A proline in a loop between helices is the landmark of this site, with a leucine and a methionine nearby and acidic side chains scattered around them. The target is a MerR family transcriptional regulator from Gammaproteobacteria, possibly just one domain of it, and the binder is an 82-residue helical minibinder.

Target sequence: MQSNTDLYQLNSHLISFTQICDCCELPATTLAEMLDYGVIAPSAMTITEHEALYEAECIQKVRKAARLCRDLEVNIAGAALALDLLDEINTLRERLLIVE

Starting binder: SLLEEARELIEEIMRRVEEDPAEVDLKYAIKRLKKMRRRVWRELRRMKREGGASEEELAERMEMLERLIQAINYVKALLAAQ

Here is the predicted structure of the unmutated complex.
């Protein structure tokens, strides 16, 4: 009895490293550096055999990081920090709206 | 430590969901888990860049990332089932 087809359906909502590079028009070396600094994180991975996969929403974060680097002349580490702080601010604003 | 924070977050969310899933804000739980996944991933990448971390320390972060990914997917499935 075989019961392992759900895995294929989950993969249809994830994208590869190469797809992100293509969508964002970025060199692979730039995206690899963004991974190194945690601009995005994998949403599916295997230890030995498969490339990591990412949620499609990662494209927005990658584009935002690239804009920060270009417009503010910060490196990718600085862009990653800025994205973290912006996310924290957004989270705090959402919590303030709920407290009422 | 970060790994202890991550473990506690997963345990809190899974316990609450098992007790009464209707009382849990599943979208917020996913957001919290994703934020923790990013924090653990960033720490792992920093450790690799700086060097000096043992294989055991690196493996611990990798294992936690897998647990966070599994927790995110589980809660997403609950949200979709509503």
């Amino acid at each position: 009895m075989q019961s392992n087809t759900d895995l294929y359906q989950l993969n249809s909502h994830l994208i590869s490293f190469t797809q992100i590079c293509d969508c964002c028009e970025l060199p692979a070396t730039t995206l690899a550096e963004m991974l190194d600094y945690g601009v995005i994180a994998p949403s599916a991975m295997t230890i030995t055999e498969h490339e990591a996969l990412y949620e499609a929403e990662c494209i927005q974060k990658v584009r935002k990081a690239a804009r920060l680097c270009r417009d503010l002349e910060v490196n990718i580490a600085g862009a990653a920090l800025a994205l973290d702080l912006l996310d924290e601010i957004n989270t705090l604003r959402e919590r303030l709206l709920i407290v009422e | 430590s970060l790994l202890e924070e991550a473990r506690e977050l997963i345990e809190e969310i899974m316990r609450r969901v098992e007790e009464d899933p209707a009382e849990v804000d599943l979208k917020y739980a996913i957001k919290r888990l994703k934020k923790m996944r990013r924090r653990v991933w960033r720490e792992l990448r920093r450790m690799k860049r700086e060097g000096g971390a043992s294989e055991e320390e690196l493996a611990e972060r990798m294992e936690m990332l897998e647990r966070l990914i599994q927790a995110i997917n589980y809660v997403k499935a609950l949200l979709a089932a509503q």

All structures and outcomes here are computed predictions, and none has been checked by experiment.

The binder faces the target mainly with its second helix, which lies across the stretch from the target's Leu35 to that proline, Pro42. Every swap is in the binder, and each trial is compared with the parent sequence, meaning the best design so far.

The first trial is R38D. The binder's Arg38 hydrogen-bonds to the backbone of target Gly38 and forms a salt bridge with Asp84, but it also sits near the positive Lys61. The variant ranks about the same and is not kept. Asp38 pairs with Lys61 instead, so reversing the charge probably trades one useful partner for another.

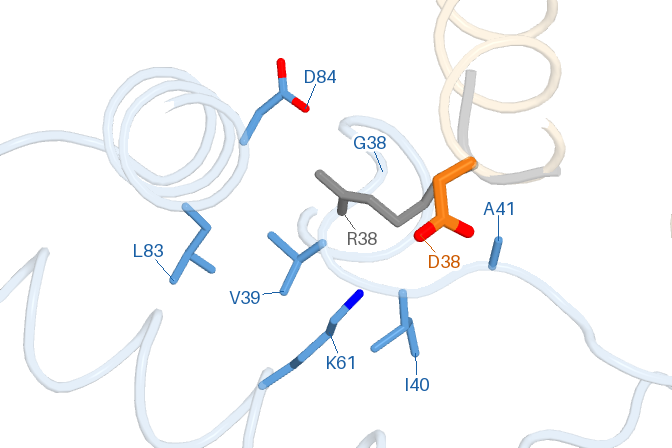
R38D near target Gly38, Lys61 and Asp84, with the old side chain in gray, the new one in orange and target residues in blue. Throughout, dashed lines are the polar contacts of just the one model drawn; some don't hold up in repeat predictions, and the text doesn't count them.

R37H replaces an arginine that rests on target Ala41, hydrogen-bonds to Ser43 and pairs with Glu55. The ranking is essentially unchanged, and the parent sequence stays. Histidine retains only the Ala41 contact, suggesting that the arginine's polar links contribute little overall.

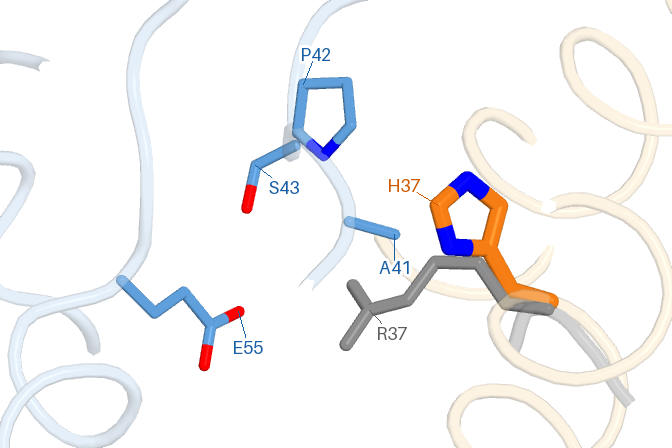
R37H beside target Ala41, Pro42, Ser43 and Glu55.

Next, R37S and R45N together shorten that same arginine and Arg45, which lies against target Asp36 and forms a salt bridge with it. The pair ranks worse. The model cannot place this binder with confidence, so there are no reliable new contacts to read, and neither swap can be blamed alone.

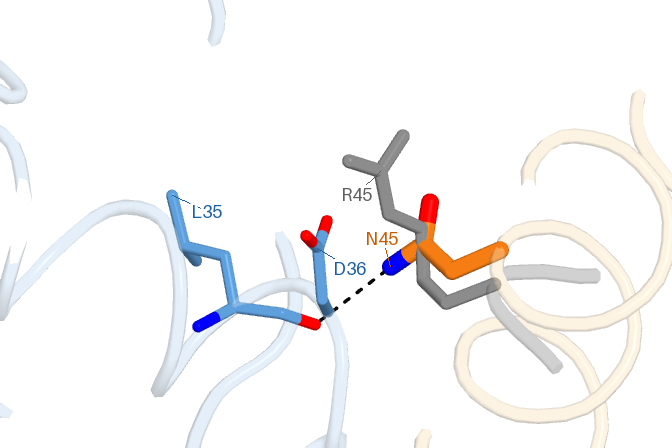
R45N next to target Leu35 and Asp36.

R38Y puts an aromatic ring in place of the arginine linking target Gly38 and Asp84. It ranks far lower, again with no dependable docking arrangement. A rigid, uncharged ring may fit poorly where either charge is tolerated, though that is only an inference.

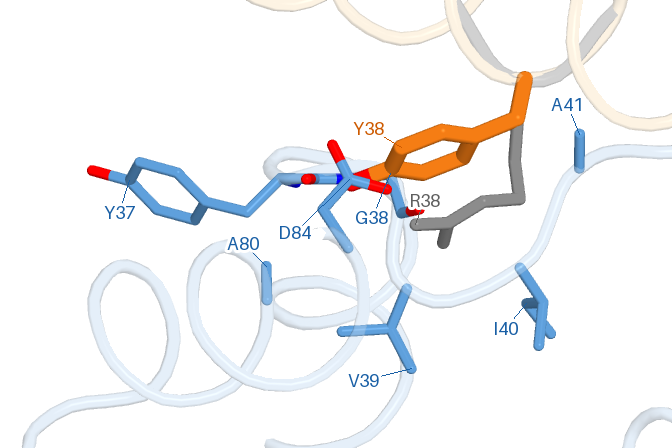
R38Y laid onto the parent's pose, near target Gly38, Ile40, Ala41 and Asp84.

W41Y changes the tryptophan that covers target Leu35, Ala41 and Pro42 and hydrogen-bonds to the Leu35 backbone. This swap is expected to help, and it joins the parent sequence. Tyrosine covers the same residues without that hydrogen bond. Elsewhere, the binder's Arg45 reaches the backbone of target Ala32, Arg38 meets Ala41 and Asp25 pairs with Arg95, while Arg42 and Arg49 each give up a polar link. The smaller ring may let the helix settle more comfortably.

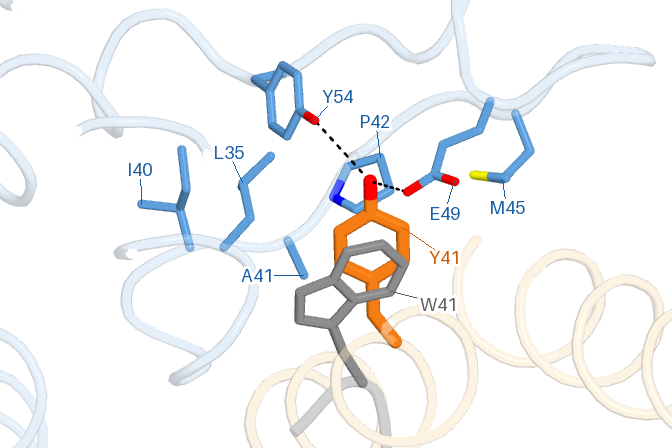
W41Y among target Leu35, Ala41, Pro42 and Met45.

R37N and M62R come as a pair. In the current parent, Arg37 lies on target Ala41 and Pro42 and hydrogen-bonds to Ser43 and the Pro42 backbone, while Met62, on the third helix, touches target Met45. The combination outperforms the parent in silico, so both swaps carry forward. Asn37 keeps the Pro42 hydrogen bond, and Arg62 makes no lasting contact. A compact amide may suit this loop, but the credit cannot be divided between the swaps.

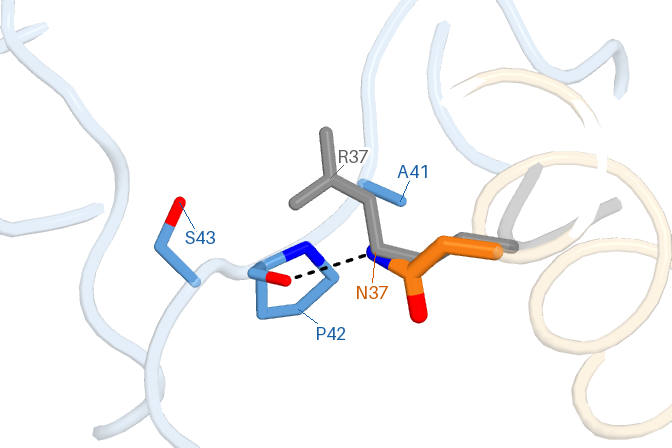
R37N alongside target Ala41, Pro42 and Ser43.

N37D turns the amide that bonds to the target's Pro42 backbone into a carboxylate of nearly the same shape. It ranks far worse. Asp37 only grazes Ala41 and Pro42, and the binder's Arg45 loses its packing against Asp36. Aspartate cannot donate a hydrogen bond to a backbone carbonyl, and its charge is probably unwelcome beside one.

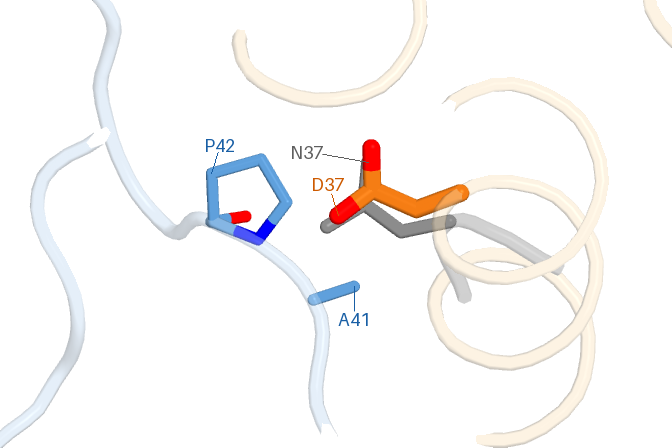
N37D beside target Ala41 and Pro42.

N37G with R45Y removes that same amide and replaces an arginine that now bonds to the target's Ala32 backbone, lies on Leu35 and pairs with Asp36 and Glu49. Together they are expected to hurt badly. The predicted placement is too uncertain to interpret. Lost polar links could matter, as could glycine's tendency to loosen a helix.

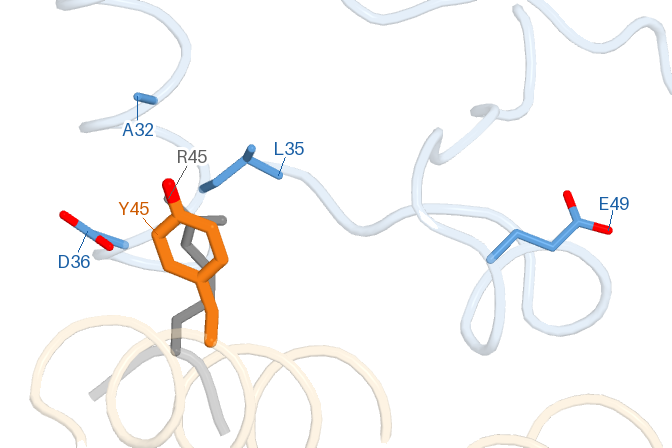
R45Y near target Ala32, Leu35, Asp36 and Glu49.

A80L enlarges a third-helix alanine that has no regular contact with the target. The variant ranks lower. Leucine finds no steady partner either, and the salt bridge between binder Lys35 and target Glu88 disappears. The local contacts do not explain this result.

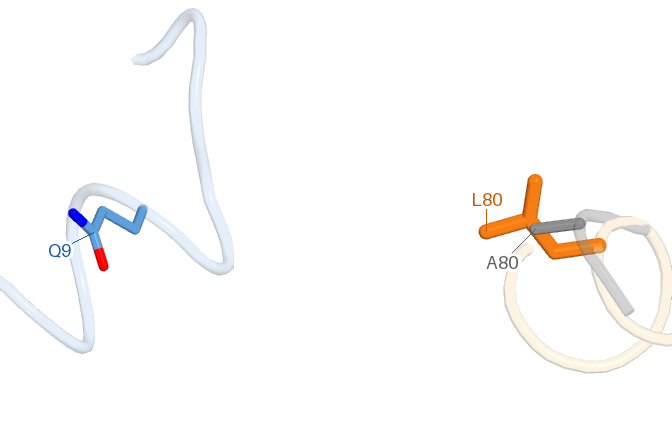
A80L with target Gln9.

R45N on its own alters the arginine spanning target Ala32, Leu35, Asp36 and Glu49. It underperforms the parent by a wide margin in silico. Asn45 touches Asp36 and hydrogen-bonds to the Leu35 backbone, but the salt bridges and the Ala32 bond are gone. This acidic corner appears to need reach and positive charge.

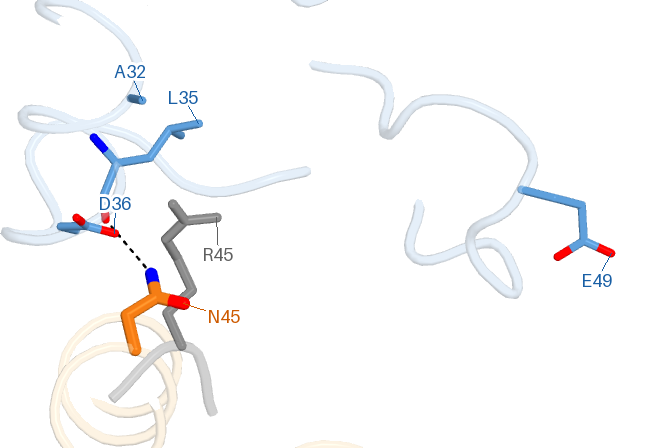
R45N among target Ala32, Leu35, Asp36 and Glu49.

Y41V substitutes a small branched side chain for the ring lying across target Leu35, Ala41, Pro42, Met45 and Glu49. It ranks far worse, and the model finds no convincing way to dock it. Valine is probably too short to cover this patch, and it is also less suited to a helix.

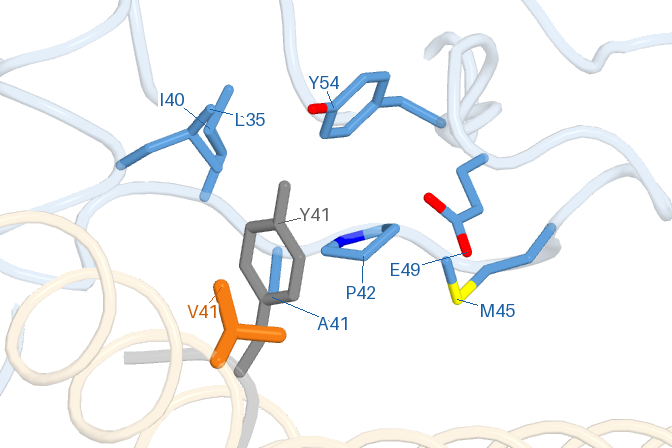
Y41V facing target Leu35, Ala41, Pro42, Met45 and Glu49.

R42K keeps the charge of a residue that touches target Tyr37 and hydrogen-bonds to the Asp36 backbone. It ranks level with the parent and is not adopted. Lysine lies against Tyr37 and Gly38 without the hydrogen bond, which therefore looks dispensable.

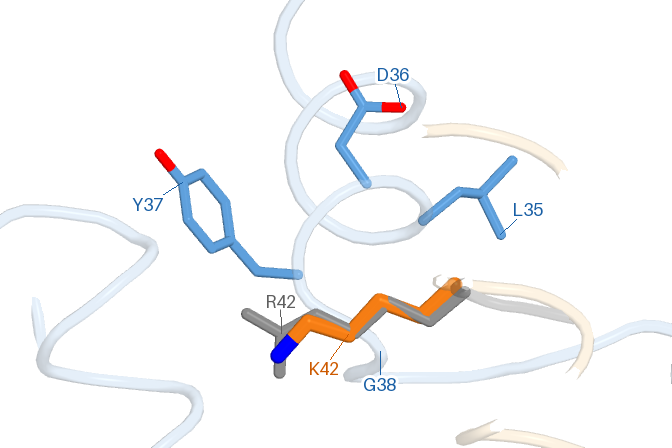
R42K next to target Asp36, Tyr37 and Gly38.

R42Y offers a ring to the same target residues, Asp36 and Tyr37. This one ranks much lower. Tyr42 touches both, but the binder's Arg38 and Arg45 lose their hydrogen bonds to the backbones of Gly38 and Ala32. Rigid bulk here may push the neighbouring side chains out of position.

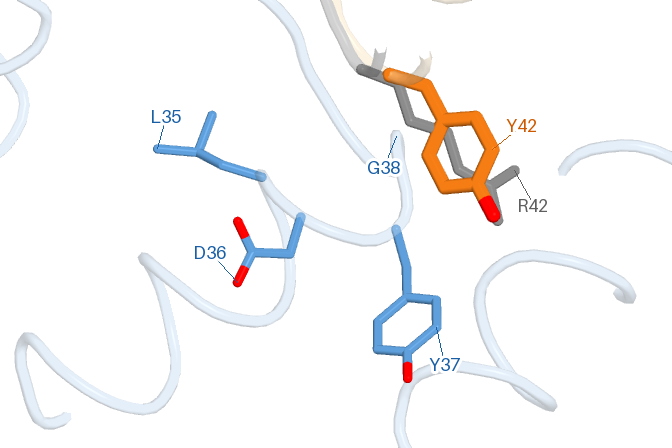
R42Y beside target Leu35, Asp36, Tyr37 and Gly38.

R42A cuts that arginine back to a methyl group, removing its reach toward target Asp36 and Tyr37. The variant ranks higher and becomes the parent sequence. Ala42 only brushes Leu35, Asp36 and Gly38, while the binder's Arg38 now rests on Gly38. The binder's Lys35 loses its bridge to Glu88, and Arg45 its packing on Asp36. A small, helix-friendly residue plausibly allows a closer fit, which would also be consistent with the tyrosine result.

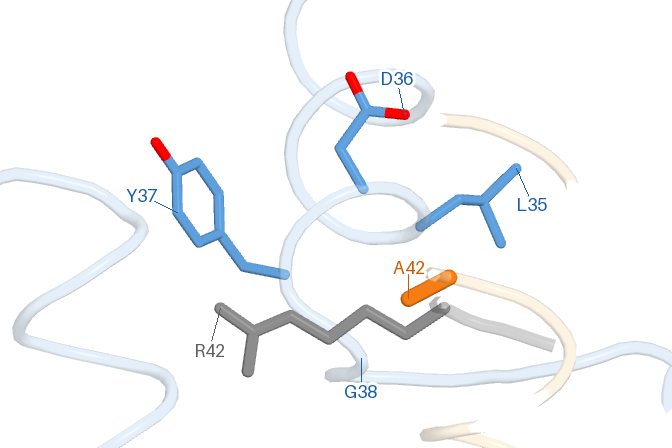
R42A near target Leu35, Asp36, Tyr37 and Gly38.

Y41M exchanges the ring on target Leu35, Ala41, Pro42 and Met45 for a flexible hydrophobic chain. The swap is expected to hurt considerably. Methionine reaches only Pro42, and the binder's Lys48 loses its salt bridge to Glu49. Taken with valine, this suggests that the patch needs a broad aromatic face as well as hydrophobicity.

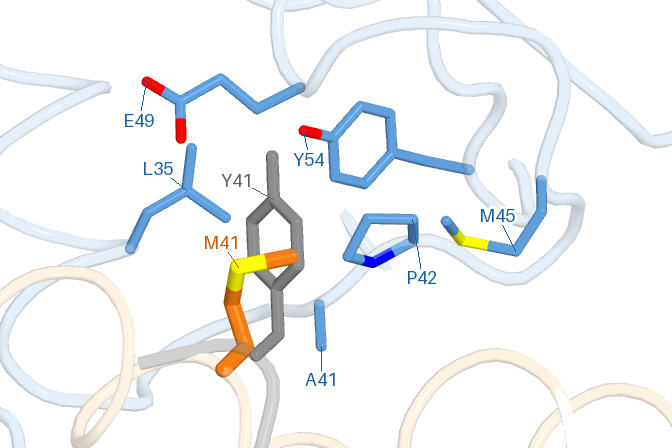
Y41M among target Leu35, Ala41, Pro42 and Met45.

D25Q and R45I each remove a charge. The binder's Asp25, in a loop, pairs with target Arg95, while Arg45 pairs with Asp36, touches Leu35 and bonds to the Ala32 backbone. The double variant ranks far lower. Gln25 has no stable partner and Ile45 merely leans on Leu35 and Asp36, although the binder's Val24 gains contact with Ile98. The lost salt bridges are a likely cause, but their shares cannot be separated.

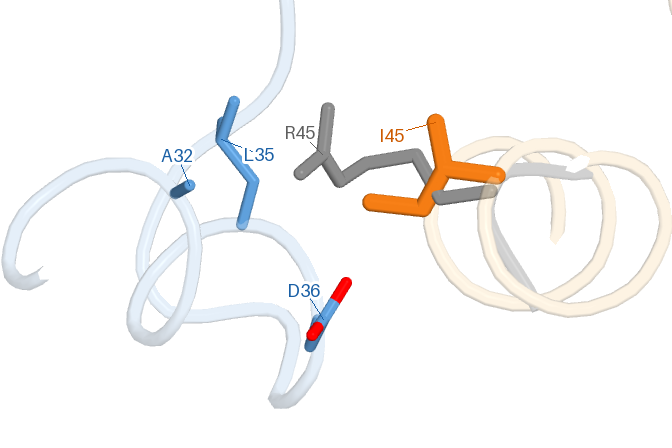
R45I beside target Ala32, Leu35 and Asp36.

N37V with A42S changes the amide bonded to the target's Pro42 backbone and the alanine skimming Leu35, Asp36 and Gly38. The pair underperforms heavily in silico. Ser42 gains a hydrogen bond to the Asp36 backbone, but Val37 only just reaches Ile47. The binder's Tyr41 leaves Leu35 and Met45 for Ile47, and Lys48 loses Glu49. The interface seems to shift, and either swap could be responsible.

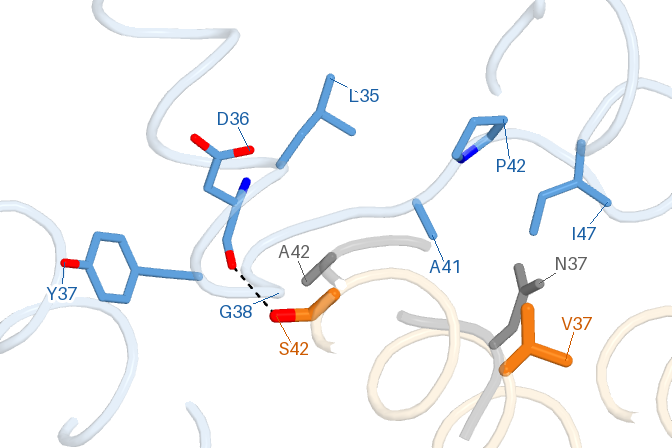
A42S and N37V near target Leu35, Asp36, Gly38, Pro42 and Ile47.

R38Y returns in the updated parent, where Arg38 lies along target Gly38, Ile40 and Ala41, bonds to the Gly38 backbone and pairs with Asp84, still close to Lys61. It ranks far worse here too. Tyr38 packs along the loop from Gly38 to Ala41, and the binder's Ile69 meets Met45, but the arginine's polar links vanish, as does the bridge from binder Lys31 to Glu94. Extra packing apparently cannot replace a charged partner here.

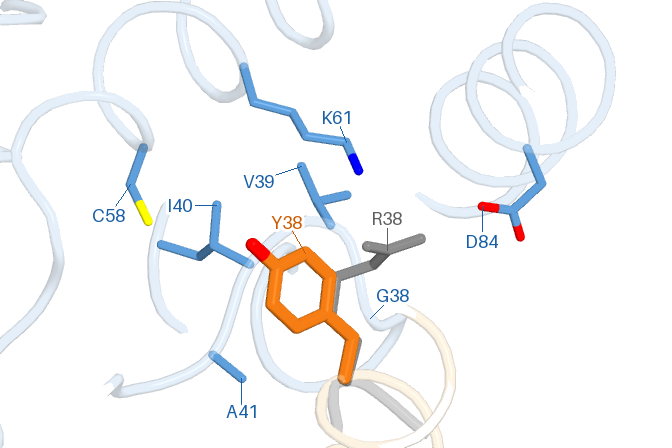
R38Y near target Gly38, Val39, Ile40, Ala41, Lys61 and Asp84.

The best design overall carries W41Y, R37N, M62R and R42A. It ranks far better than the start, and its interface is predicted with confidence.

Final binder: SLLEEARELIEEIMRRVEEDPAEVDLKYAIKRLKKMNRRVYAELRRMKREGGASEEELAERREMLERLIQAINYVKALLAAQ

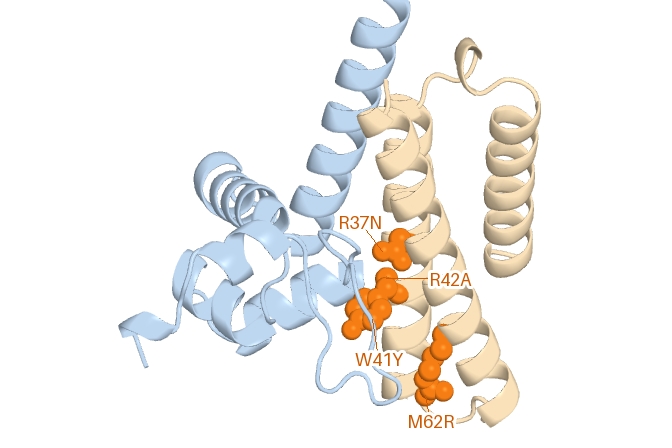
The final complex, with the target in pale blue, the binder in pale orange and the side chains that differ from the start as orange spheres.

For this target, the predictions favor an aromatic residue at binder position 41, covering target Leu35, Ala41, Pro42 and Met45. Tyrosine ranks above tryptophan, while valine and methionine fall far short. They also favor arginine at 45, reaching Asp36 and the Ala32 backbone. Every variant that replaces it ranks lower, although only asparagine is tested alone.

At binder position 37, the modelled preference is for a hydrogen-bond donor such as asparagine facing the Pro42 backbone. Position 38 does best with a charge, either arginine toward Asp84 or, in the starting background, aspartate toward Lys61. Position 42 does best with alanine, though arginine and lysine are tolerated.

Around this core, the final model pairs binder Asp25 with target Arg95, Lys31 with Glu94, Lys34 with Glu55 and Glu57, Lys48 with Glu49, Arg49 with Asp36, and Lys76 with Glu55. None of these binder residues is tested individually. The predictions argue against tyrosine at 38 or 42, aspartate at 37 and leucine at 80, and against giving up the ring at 41 or the long positive side chain at 45.